Engineer: The target is a DUF3024 domain-containing protein: MAFSEIELKRCEKALAQFLEHRRPPVHIRDQLDFSYRITGHSVEIFEVRPDWHNPALKRELPVAKATYVRTRNHWKLFWMRQDLKWHSYAPNSVFKTLAALLDVVDSDEYGCFFG

The starting nanobody, numbered sequentially along its chain, is: QVQLQESGGGLVQPGGSLRLSCAASGFISGLRQRSWVRQAPGEGREWVSVILGDEGLPYYVDSVKGRFTIARDNVKNTLYLLMDSLKSDDTAVYYCAKVVFRNGEFVFKYWGQGTQVTVSS

Computed backbone of the complex, before any changes:
């Protein structure tokens, strides 16, 4: 079941604030930036770069995934490991709000999201 | 818990070359986004080069473009700075540090102890 319009706006506000804090300097953004995609009850955050074969195209590299579990009214946090699979974020994988989850991604205490 | 250790500094003549190394330990997945920052006598710290993002996009301060090359070995968890055509103005202590983005700016963390580079005739 997808998010309602109000739920989407709430997610987008939290994501916009997160991105404003984590974006690189303006002059770098055409070569390296961050973005998100909302699909169903999941939010993916990814690194965006030009494709080296065709610089007019953008490549998306996964960083973090947050999935809302409606039956539990909470968010689950995943990170992308070198095996190219999403893994639950073991230090603390469950959050009451998306904003609280994004604070943990931003802090990146163990280098799991941004290295 | 993150530990960065620089090496490879020394005394060289103008026009000479050096390779600096920065070994990293204490990370679960290694350091992907790192920097070289230098401090000349009596001056503040100035970033020299950064390597950014998952795929290692390099950036340089204008004064070293074309002379310095940053490189990363993710297997050895080691960062390098290849310094060519050295000038007396490059004399400084060179530090390795993690770099992160904050509000469109670079922020540097987990500084090493530094390695001295001296360029004199």
């Amino acid at each position: 079941m997808a998010f309602s319009e109000i739920e989407l706006k709430r997610c987008e506000k939290a994501l916009a604030q997160f991105l404003e804090h984590r974006r690189p300097p303006v002059h770098i953004r055409d070569q390296l930036d961050f973005s998100y995609r909302i699909t169903g009850h999941s939010v993916e955050i990814f690194e965006v770069r030009p494709d080296w074969h065709n610089p007019a195209l953008k490549r998306e590299l996964p960083v973090a995934k947050a999935t809302y579990v409606r039956t539990r009214n909470h968010w689950k946090l995943f990170w992308m490991r070198q095996d190219l699979k999403w893994h639950s974020y073991a230090p603390n994988s469950v959050f009451k709000t998306l904003a609280a989850l994004l604070d943990v991604v931003d802090s990146d205490e163990y280098g799991c999201f941004f290295g | 818990q993150v530990q960065l250790q620089e090496s490879g500094g020394g005394l060289v003549q103008p026009g000479g070359s050096l390779r600096l190394s920065c070994a990293a330990s204490g990370f679960i997945s290694g350091l992907r986004q790192r920097s070289w920052v230098r401090q000349a006598p009596g001056e503040g710290r100035e970033w020299v080069s950064v390597i950014l993002g998952d795929e290692g996009l390099p950036y340089y301060v204008d004064s070293v473009k074309g002379r310095f090359t940053i490189a990363r070995d993710n297997v050895k968890n080691t960062l390098y700075l290849l310094m060519d055509s050295l000038k007396s103005d490059d004399t400084a202590v060179y530090y390795c540090a993690k770099v992160v983005f904050r509000n469109g700016e670079f922020v540097f963390k987990y500084w090493g102890q530094g390695t001295q580079v001296t360029v004199s005739s």

Analyst: Every structure and binding effect here is computed rather than measured.

Engineer: What happens with L31→V, Y59→F and R102→P in the binder?

Analyst: L31 grazes target G115, Y59 rests on target I28, and R102 contacts target H21 and D106. Together the substitutions are predicted to weaken binding severely, leaving no reliable pose. Proline may distort CDR3, but its effect cannot be separated from the others. The starting design remains the template.

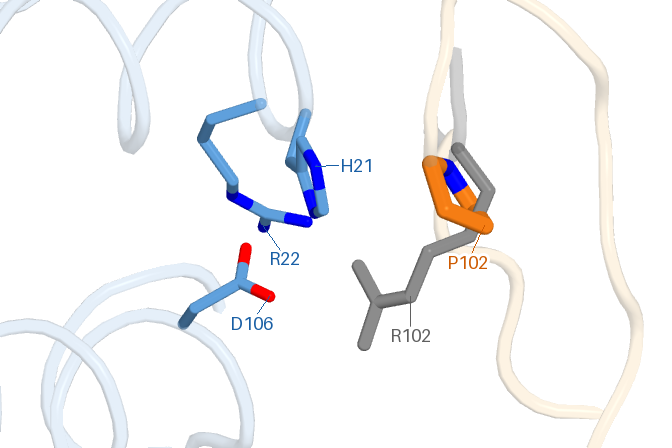
Binder R102→P beside target H21, R22 and D106, with the old side chain gray, the new one orange and target residues blue. In every panel, a dashed line is a polar contact in that particular model; only those that persist from model to model count as bonds in the text.

Engineer: What about K98→L, N103→A and F106→W?

Analyst: In CDR3, K98 brushes target G111 and G115, N103 shares a backbone hydrogen bond with target H21, and F106 lies against target P25 and I28. This variant is predicted to destabilize the complex greatly. Without a dependable structure, the cause stays open.

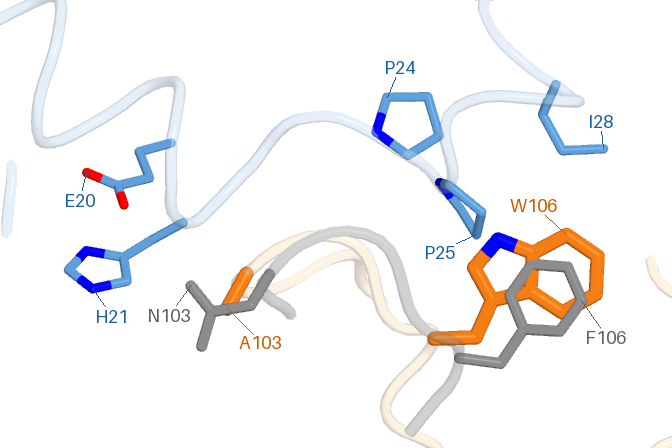
Binder N103→A and F106→W near target H21, P25 and I28.

Engineer: And L31→S, L52→I and N103→L?

Analyst: L31 skims target G115, L52 in CDR2 meets target I28 and L32, and N103 pairs with the backbone of target H21. The combination is predicted to diminish binding. The binder cannot be placed with confidence, so no contacts explain why.

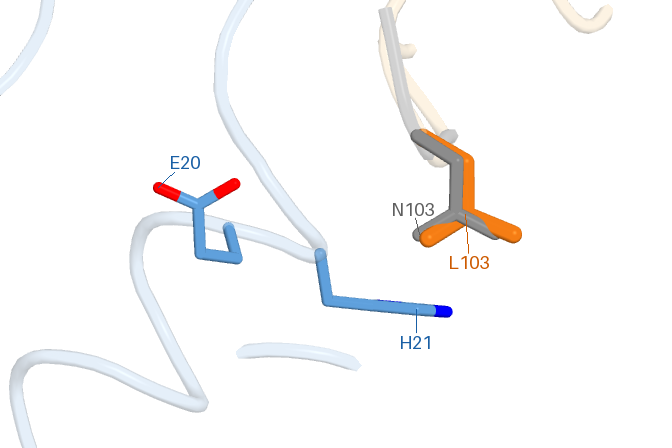
Binder N103→L beside target E20 and H21.

Engineer: What does V100→W do alone?

Analyst: V100 in CDR3 makes only glancing contact with target R22. Tryptophan is predicted to weaken binding sharply, and no trustworthy pose emerges. Its large ring probably lacks room or reshapes the loop, so light contact need not mean free space.

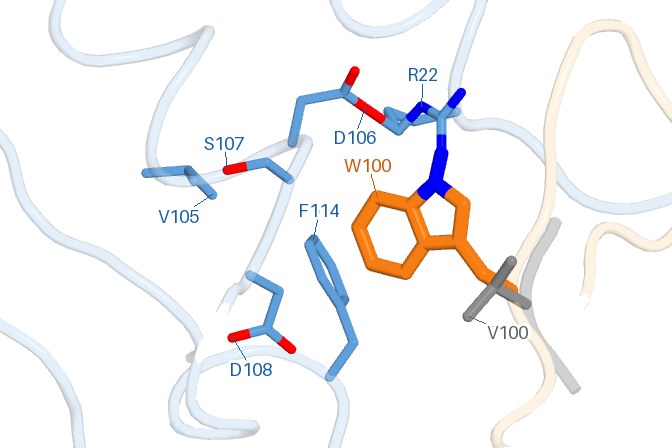
Binder V100→W among target R22, D106, D108 and F114.

Engineer: How do I28→A, S29→N and N103→T fare?

Analyst: In CDR1, binder I28 leans on target Y110 and S29 hydrogen-bonds to the backbone of target G111, while N103 in CDR3 pairs with target H21. The set is predicted to strengthen binding greatly and becomes the template.

A28 and N29 both meet target W79. A28 forms a backbone hydrogen bond with target Y110, and N29 bonds to the backbone of target M80 and C112. T103 keeps the existing pairing. Elsewhere, binder K98 gains a salt bridge to target D108, and R102 loses its bond to the backbone of target D106. A better-seated CDR1 is a plausible cause, though no single substitution can take the credit.

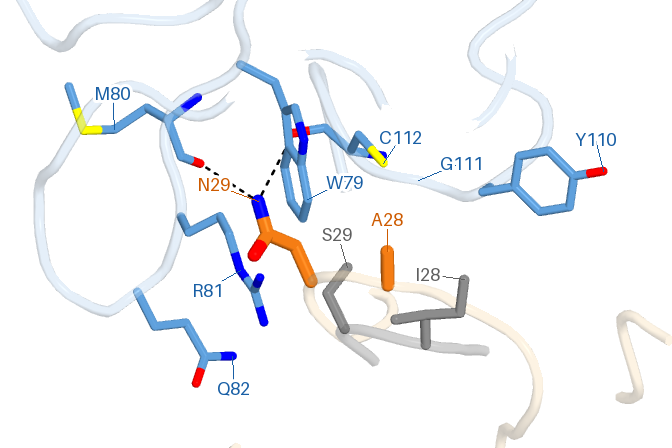
Binder S29→N and I28→A near target W79, M80, Y110 and C112.

Engineer: What follows from D54→I on that template?

Analyst: D54 in CDR2 touches target L61 and hydrogen-bonds through its backbone to target E47. Isoleucine is predicted to boost binding and is carried forward. It keeps both contacts and adds packing against E47. Binder F27 also reaches target Y110 and G111, although binder E55 loses its packing against target R49. Removing a negative charge beside a glutamate probably relieves repulsion.

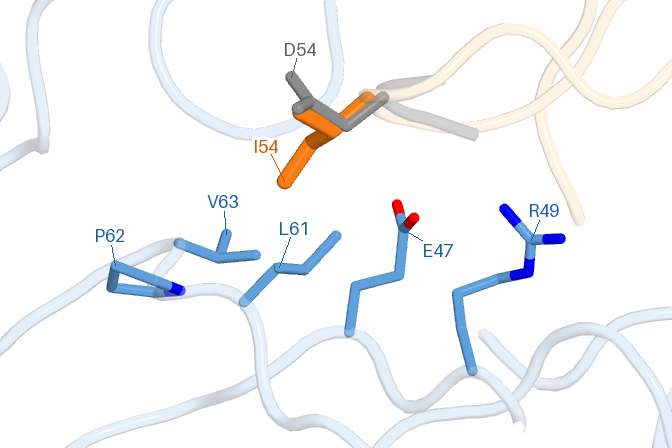
Binder D54→I beside target E47, R49 and L61.

Engineer: And R32→V?

Analyst: R32 in CDR1 lies against G115, the target's last residue. Valine is predicted to destabilize the complex, so arginine stays. V32 hardly reaches G115, binder F27 leaves target Y110 and G111, and N29 loses its bond to target M80. A long, positive side chain may suit the end of the target chain better than a short, branched one.

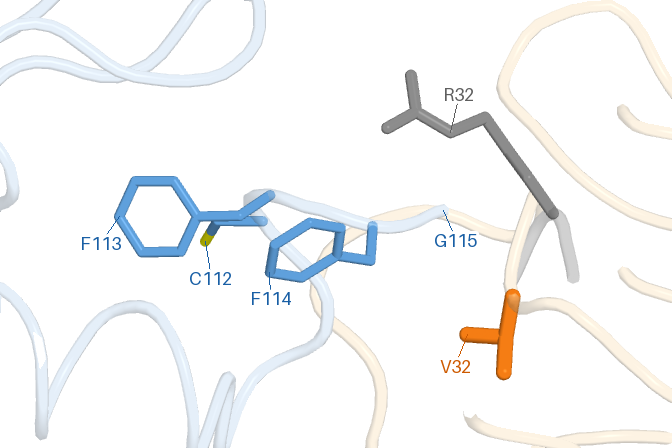
Binder R32→V near target F113, F114 and G115.

Engineer: What comes of L52→F?

Analyst: In this template, L52 sits against target I28. The substitution is predicted to diminish binding. F52 retains that contact, while binder R32 gains a bond to the backbone of target F114 and N29 loses its bond to target M80. The ring may shift the binder's seating, but the contacts give no clear explanation.

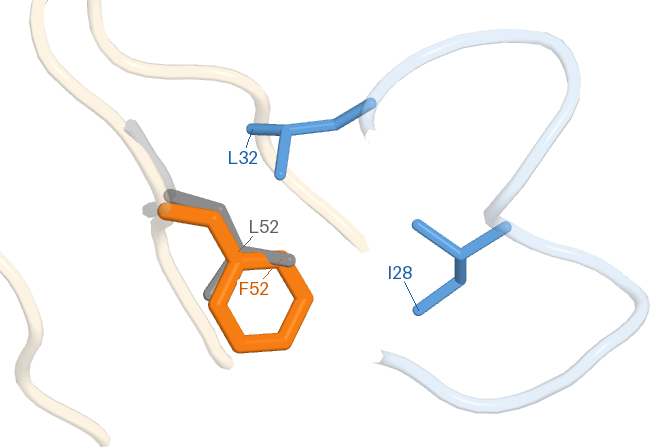
Binder L52→F beside target I28 and L32.

Engineer: Suppose the binder takes F27→W, N29→W and G104→W.

Analyst: F27 contacts target Y110 and G111, N29 engages target W79, M80 and C112, and G104 pairs with the backbone of target R23. These are predicted to weaken binding drastically, with no credible pose. Crowding is a reasonable guess, though any of the tryptophans could be responsible.

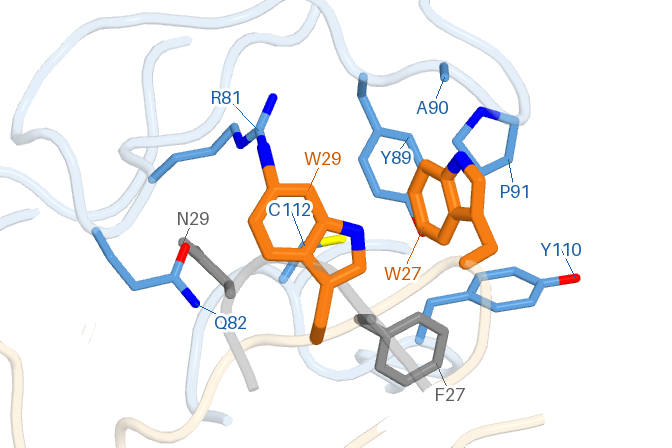
Binder N29→W and F27→W near target R81, Q82, Y110 and C112.

Engineer: How does R102→Y compare?

Analyst: R102 rests on target H21 and makes a salt bridge and a hydrogen bond with target D106, but sits near the positive target R22. Tyrosine is predicted to leave binding about the same, so the template stands. It keeps the H21 contact and gives up D106, while the backbone of binder F101 gains a bond to R22. Lost attraction and relieved repulsion may roughly cancel.

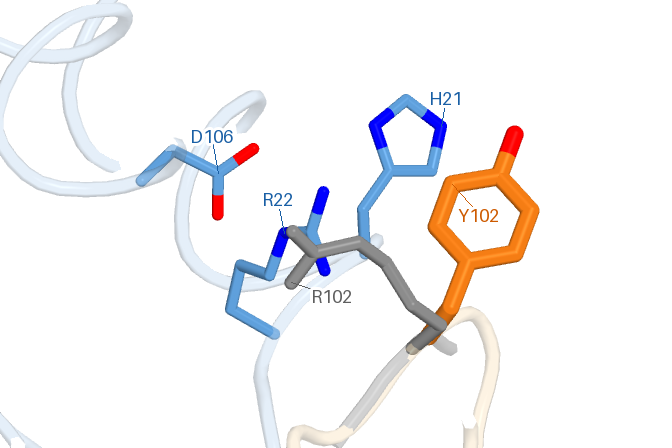
Binder R102→Y beside target H21, R22 and D106.

Engineer: And F106→M?

Analyst: F106 covers target P25 and I28. Predicted binding hardly changes, and phenylalanine is retained. Methionine touches only P25, which suggests that a flexible hydrophobic side chain can serve here without reaching target I28.

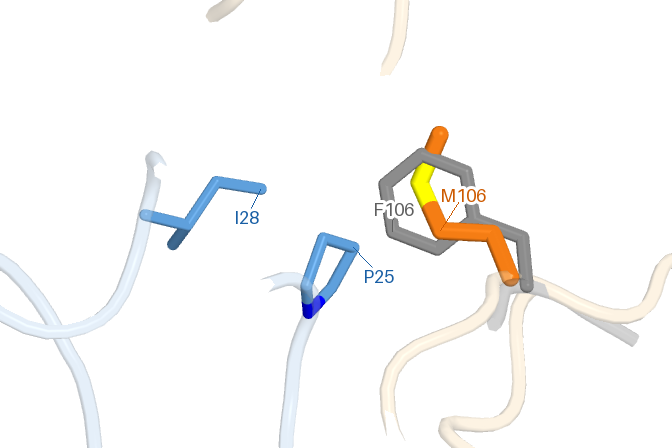
Binder F106→M beside target P25 and I28.

Engineer: What about I54→R?

Analyst: I54 lies against target E47 and L61, with its backbone bonded to E47. The complex is predicted to be about as stable with arginine, and the template keeps isoleucine. R54 preserves that bond and the L61 contact and adds a bond to the backbone of target P62, while binder L57 loses contact with target L32 and R49. Since hydrophobic and positive residues do equally well, the earlier gain probably owes more to removing aspartate than to isoleucine's shape.

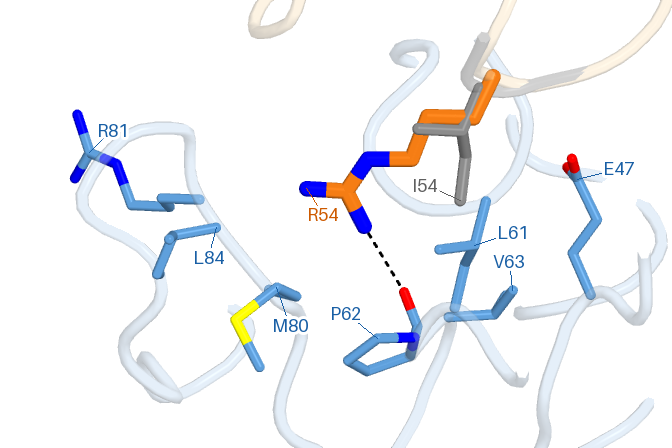
Binder I54→R near target E47, L61 and P62.

Engineer: What is the effect of I54→P, E55→A and T103→Y?

Analyst: I54 contacts target E47 and L61, E55 forms salt bridges with target R49 and R59, and T103 pairs with target H21. This variant is predicted to destabilize the complex severely. P54 still touches E47 but loses the backbone bond and L61, and A55 loses both salt bridges. Y103 keeps its pairing and adds packing against target E20 and H21. Proline has no backbone NH to donate and alanine has no charge, so CDR2 is the likely source, though neither substitution is isolated.

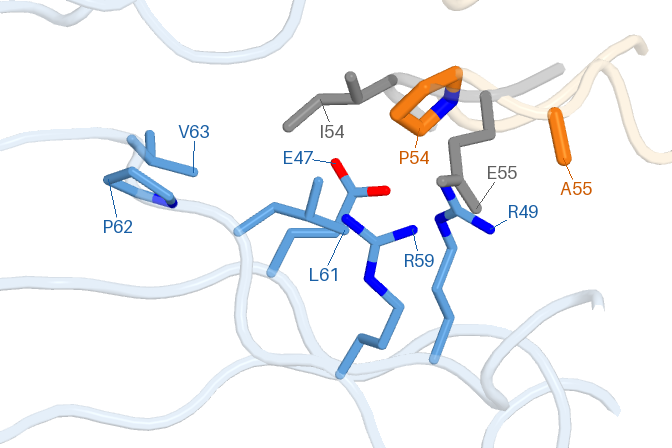
Binder I54→P and E55→A near target E47, R49, R59 and L61.

Engineer: And F101→Q?

Analyst: F101 in CDR3 nestles among target R23, P24, P25, L32 and F34. Glutamine is predicted to diminish binding greatly. Of those partners it keeps only P24 and F34, and binder G104 loses its bond to target R23. New hydrogen bonds appear, including one from the Q101 backbone to target R22, but they apparently cannot replace an aromatic ring in this largely nonpolar pocket.

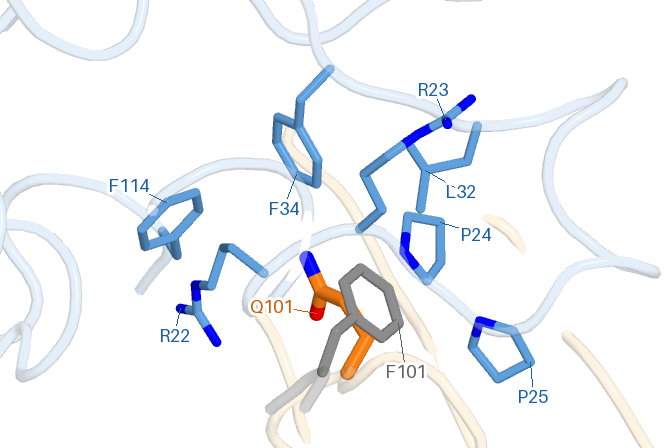
Binder F101→Q among target R23, P24, P25, L32 and F34.

Engineer: What does Q33→Y do?

Analyst: Q33 in CDR1 only brushes target F114 and G115. Tyrosine is predicted to stabilize the complex and joins the template. It packs against F114 and hydrogen-bonds to target E47. Binder A28 and N29 gain packing against target C112, as does R32 against F114, although F27 leaves target Y110 and G111. Tyrosine seems to suit this spot by offering a ring to one neighbour and a hydroxyl to the other.

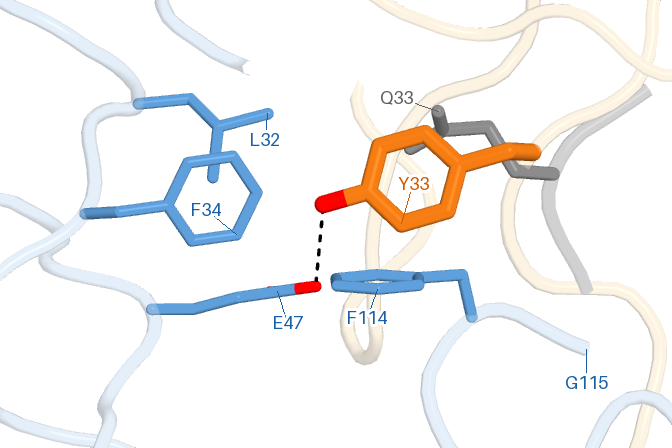
Binder Q33→Y near target E47, F114 and G115.

Engineer: How about R34→M, I54→P and T103→N?

Analyst: R34 in CDR1 bonds to the backbone of target G115, while the backbones of I54 and T103 bond to target E47 and H21 respectively. Together the substitutions are predicted to weaken binding substantially. M34 has no lasting target contact, and P54 loses its hydrogen bond. N103 keeps its pairing, but neighbouring G104 loses its bond to target R23. The missing hydrogen bonds probably matter. Proline at 54 is again a suspect, but again it comes with other changes.

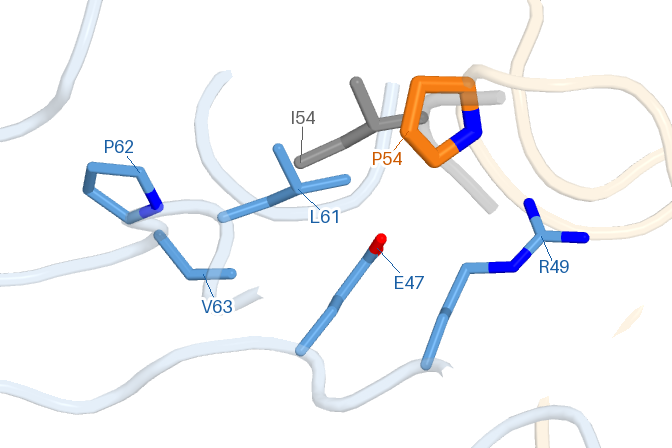
Binder I54→P beside target E47, R49 and L61.

Engineer: What happens with A28→S?

Analyst: A28 touches target W79 and C112 and pairs with the backbone of target Y110. Serine is predicted to make no real difference to binding, so alanine stays. S28 keeps those contacts and adds another bond to the Y110 backbone, which may only repay the cost of taking its hydroxyl out of water.

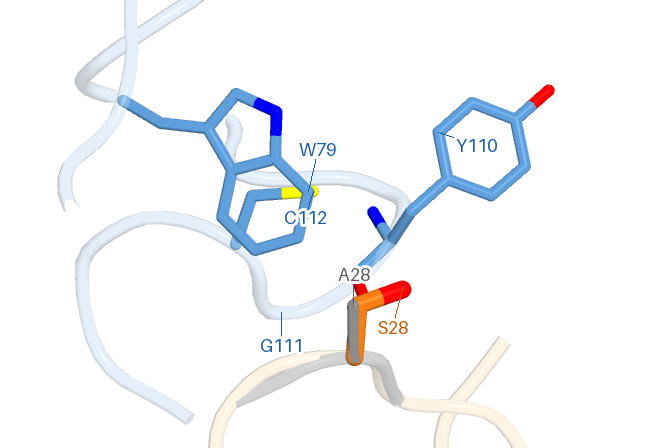
Binder A28→S beside target W79, Y110 and C112.

Engineer: And A28→K?

Analyst: The alanine starts with those same target partners, W79, Y110 and C112. With lysine, predicted binding is essentially level with the template, which is kept. K28 preserves the contacts and adds packing against Y110, while binder Y33 reaches target L32. A long side chain fits too, so the shared backbone bond may matter more than size.

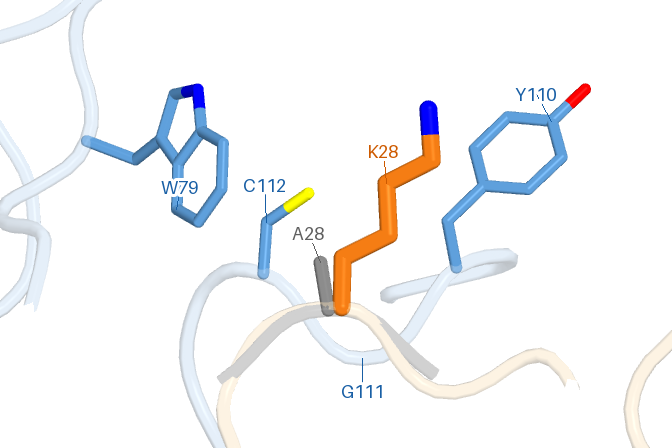
Binder A28→K beside target W79, Y110 and C112.

Engineer: Which design comes out best overall?

Analyst: The one carrying I28→A, S29→N, Q33→Y, D54→I and N103→T. This set is predicted to strengthen binding greatly over the start, and the interface is modelled with confidence. Its sequence is: QVQLQESGGGLVQPGGSLRLSCAASGFANGLRYRSWVRQAPGEGREWVSVILGIEGLPYYVDSVKGRFTIARDNVKNTLYLLMDSLKSDDTAVYYCAKVVFRTGEFVFKYWGQGTQVTVSS

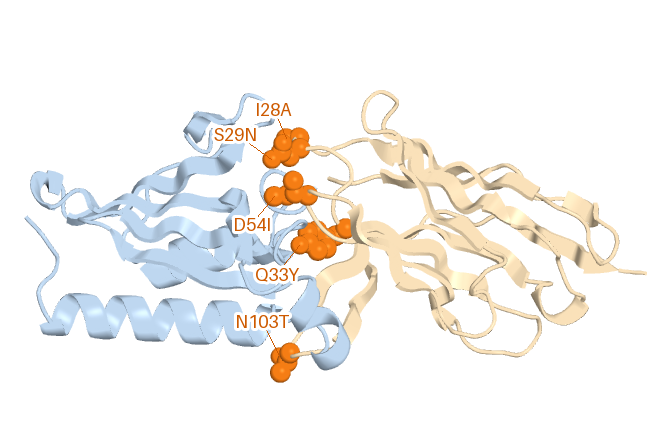
The whole final complex, with the target pale blue, the binder pale orange and side chains that differ from the start as orange spheres.

Engineer: What does this target want from a binder?

Analyst: In CDR3, the predictions favor phenylalanine at 101, in the pocket around target P24, P25, L32 and F34, with backbone bonds from binder 103 and 104 to target H21 and R23. There is more freedom at binder 102, which accepts arginine or tyrosine, and at 106, which accepts phenylalanine or methionine.

In CDR1, they favor alanine, serine or lysine at 28, alongside an asparagine at 29 that bonds to the target backbone. Tyrosine at 33 spans target E47 and F114, and arginines at 32 and 34 engage the end of the target chain. In CDR2, they favor leucine at 52, isoleucine or arginine at 54, and glutamate at 55 facing target R49 and R59. The evidence for binder 29, 34, 55, 103 and 104 rests only on contacts and combined substitutions.

The predictions argue against aspartate at binder 54, valine at 32, glutamine at 101, and bulky rings at 52 or 100. Proline at 54 or 102 also looks risky, though it appears only in variants with several substitutions.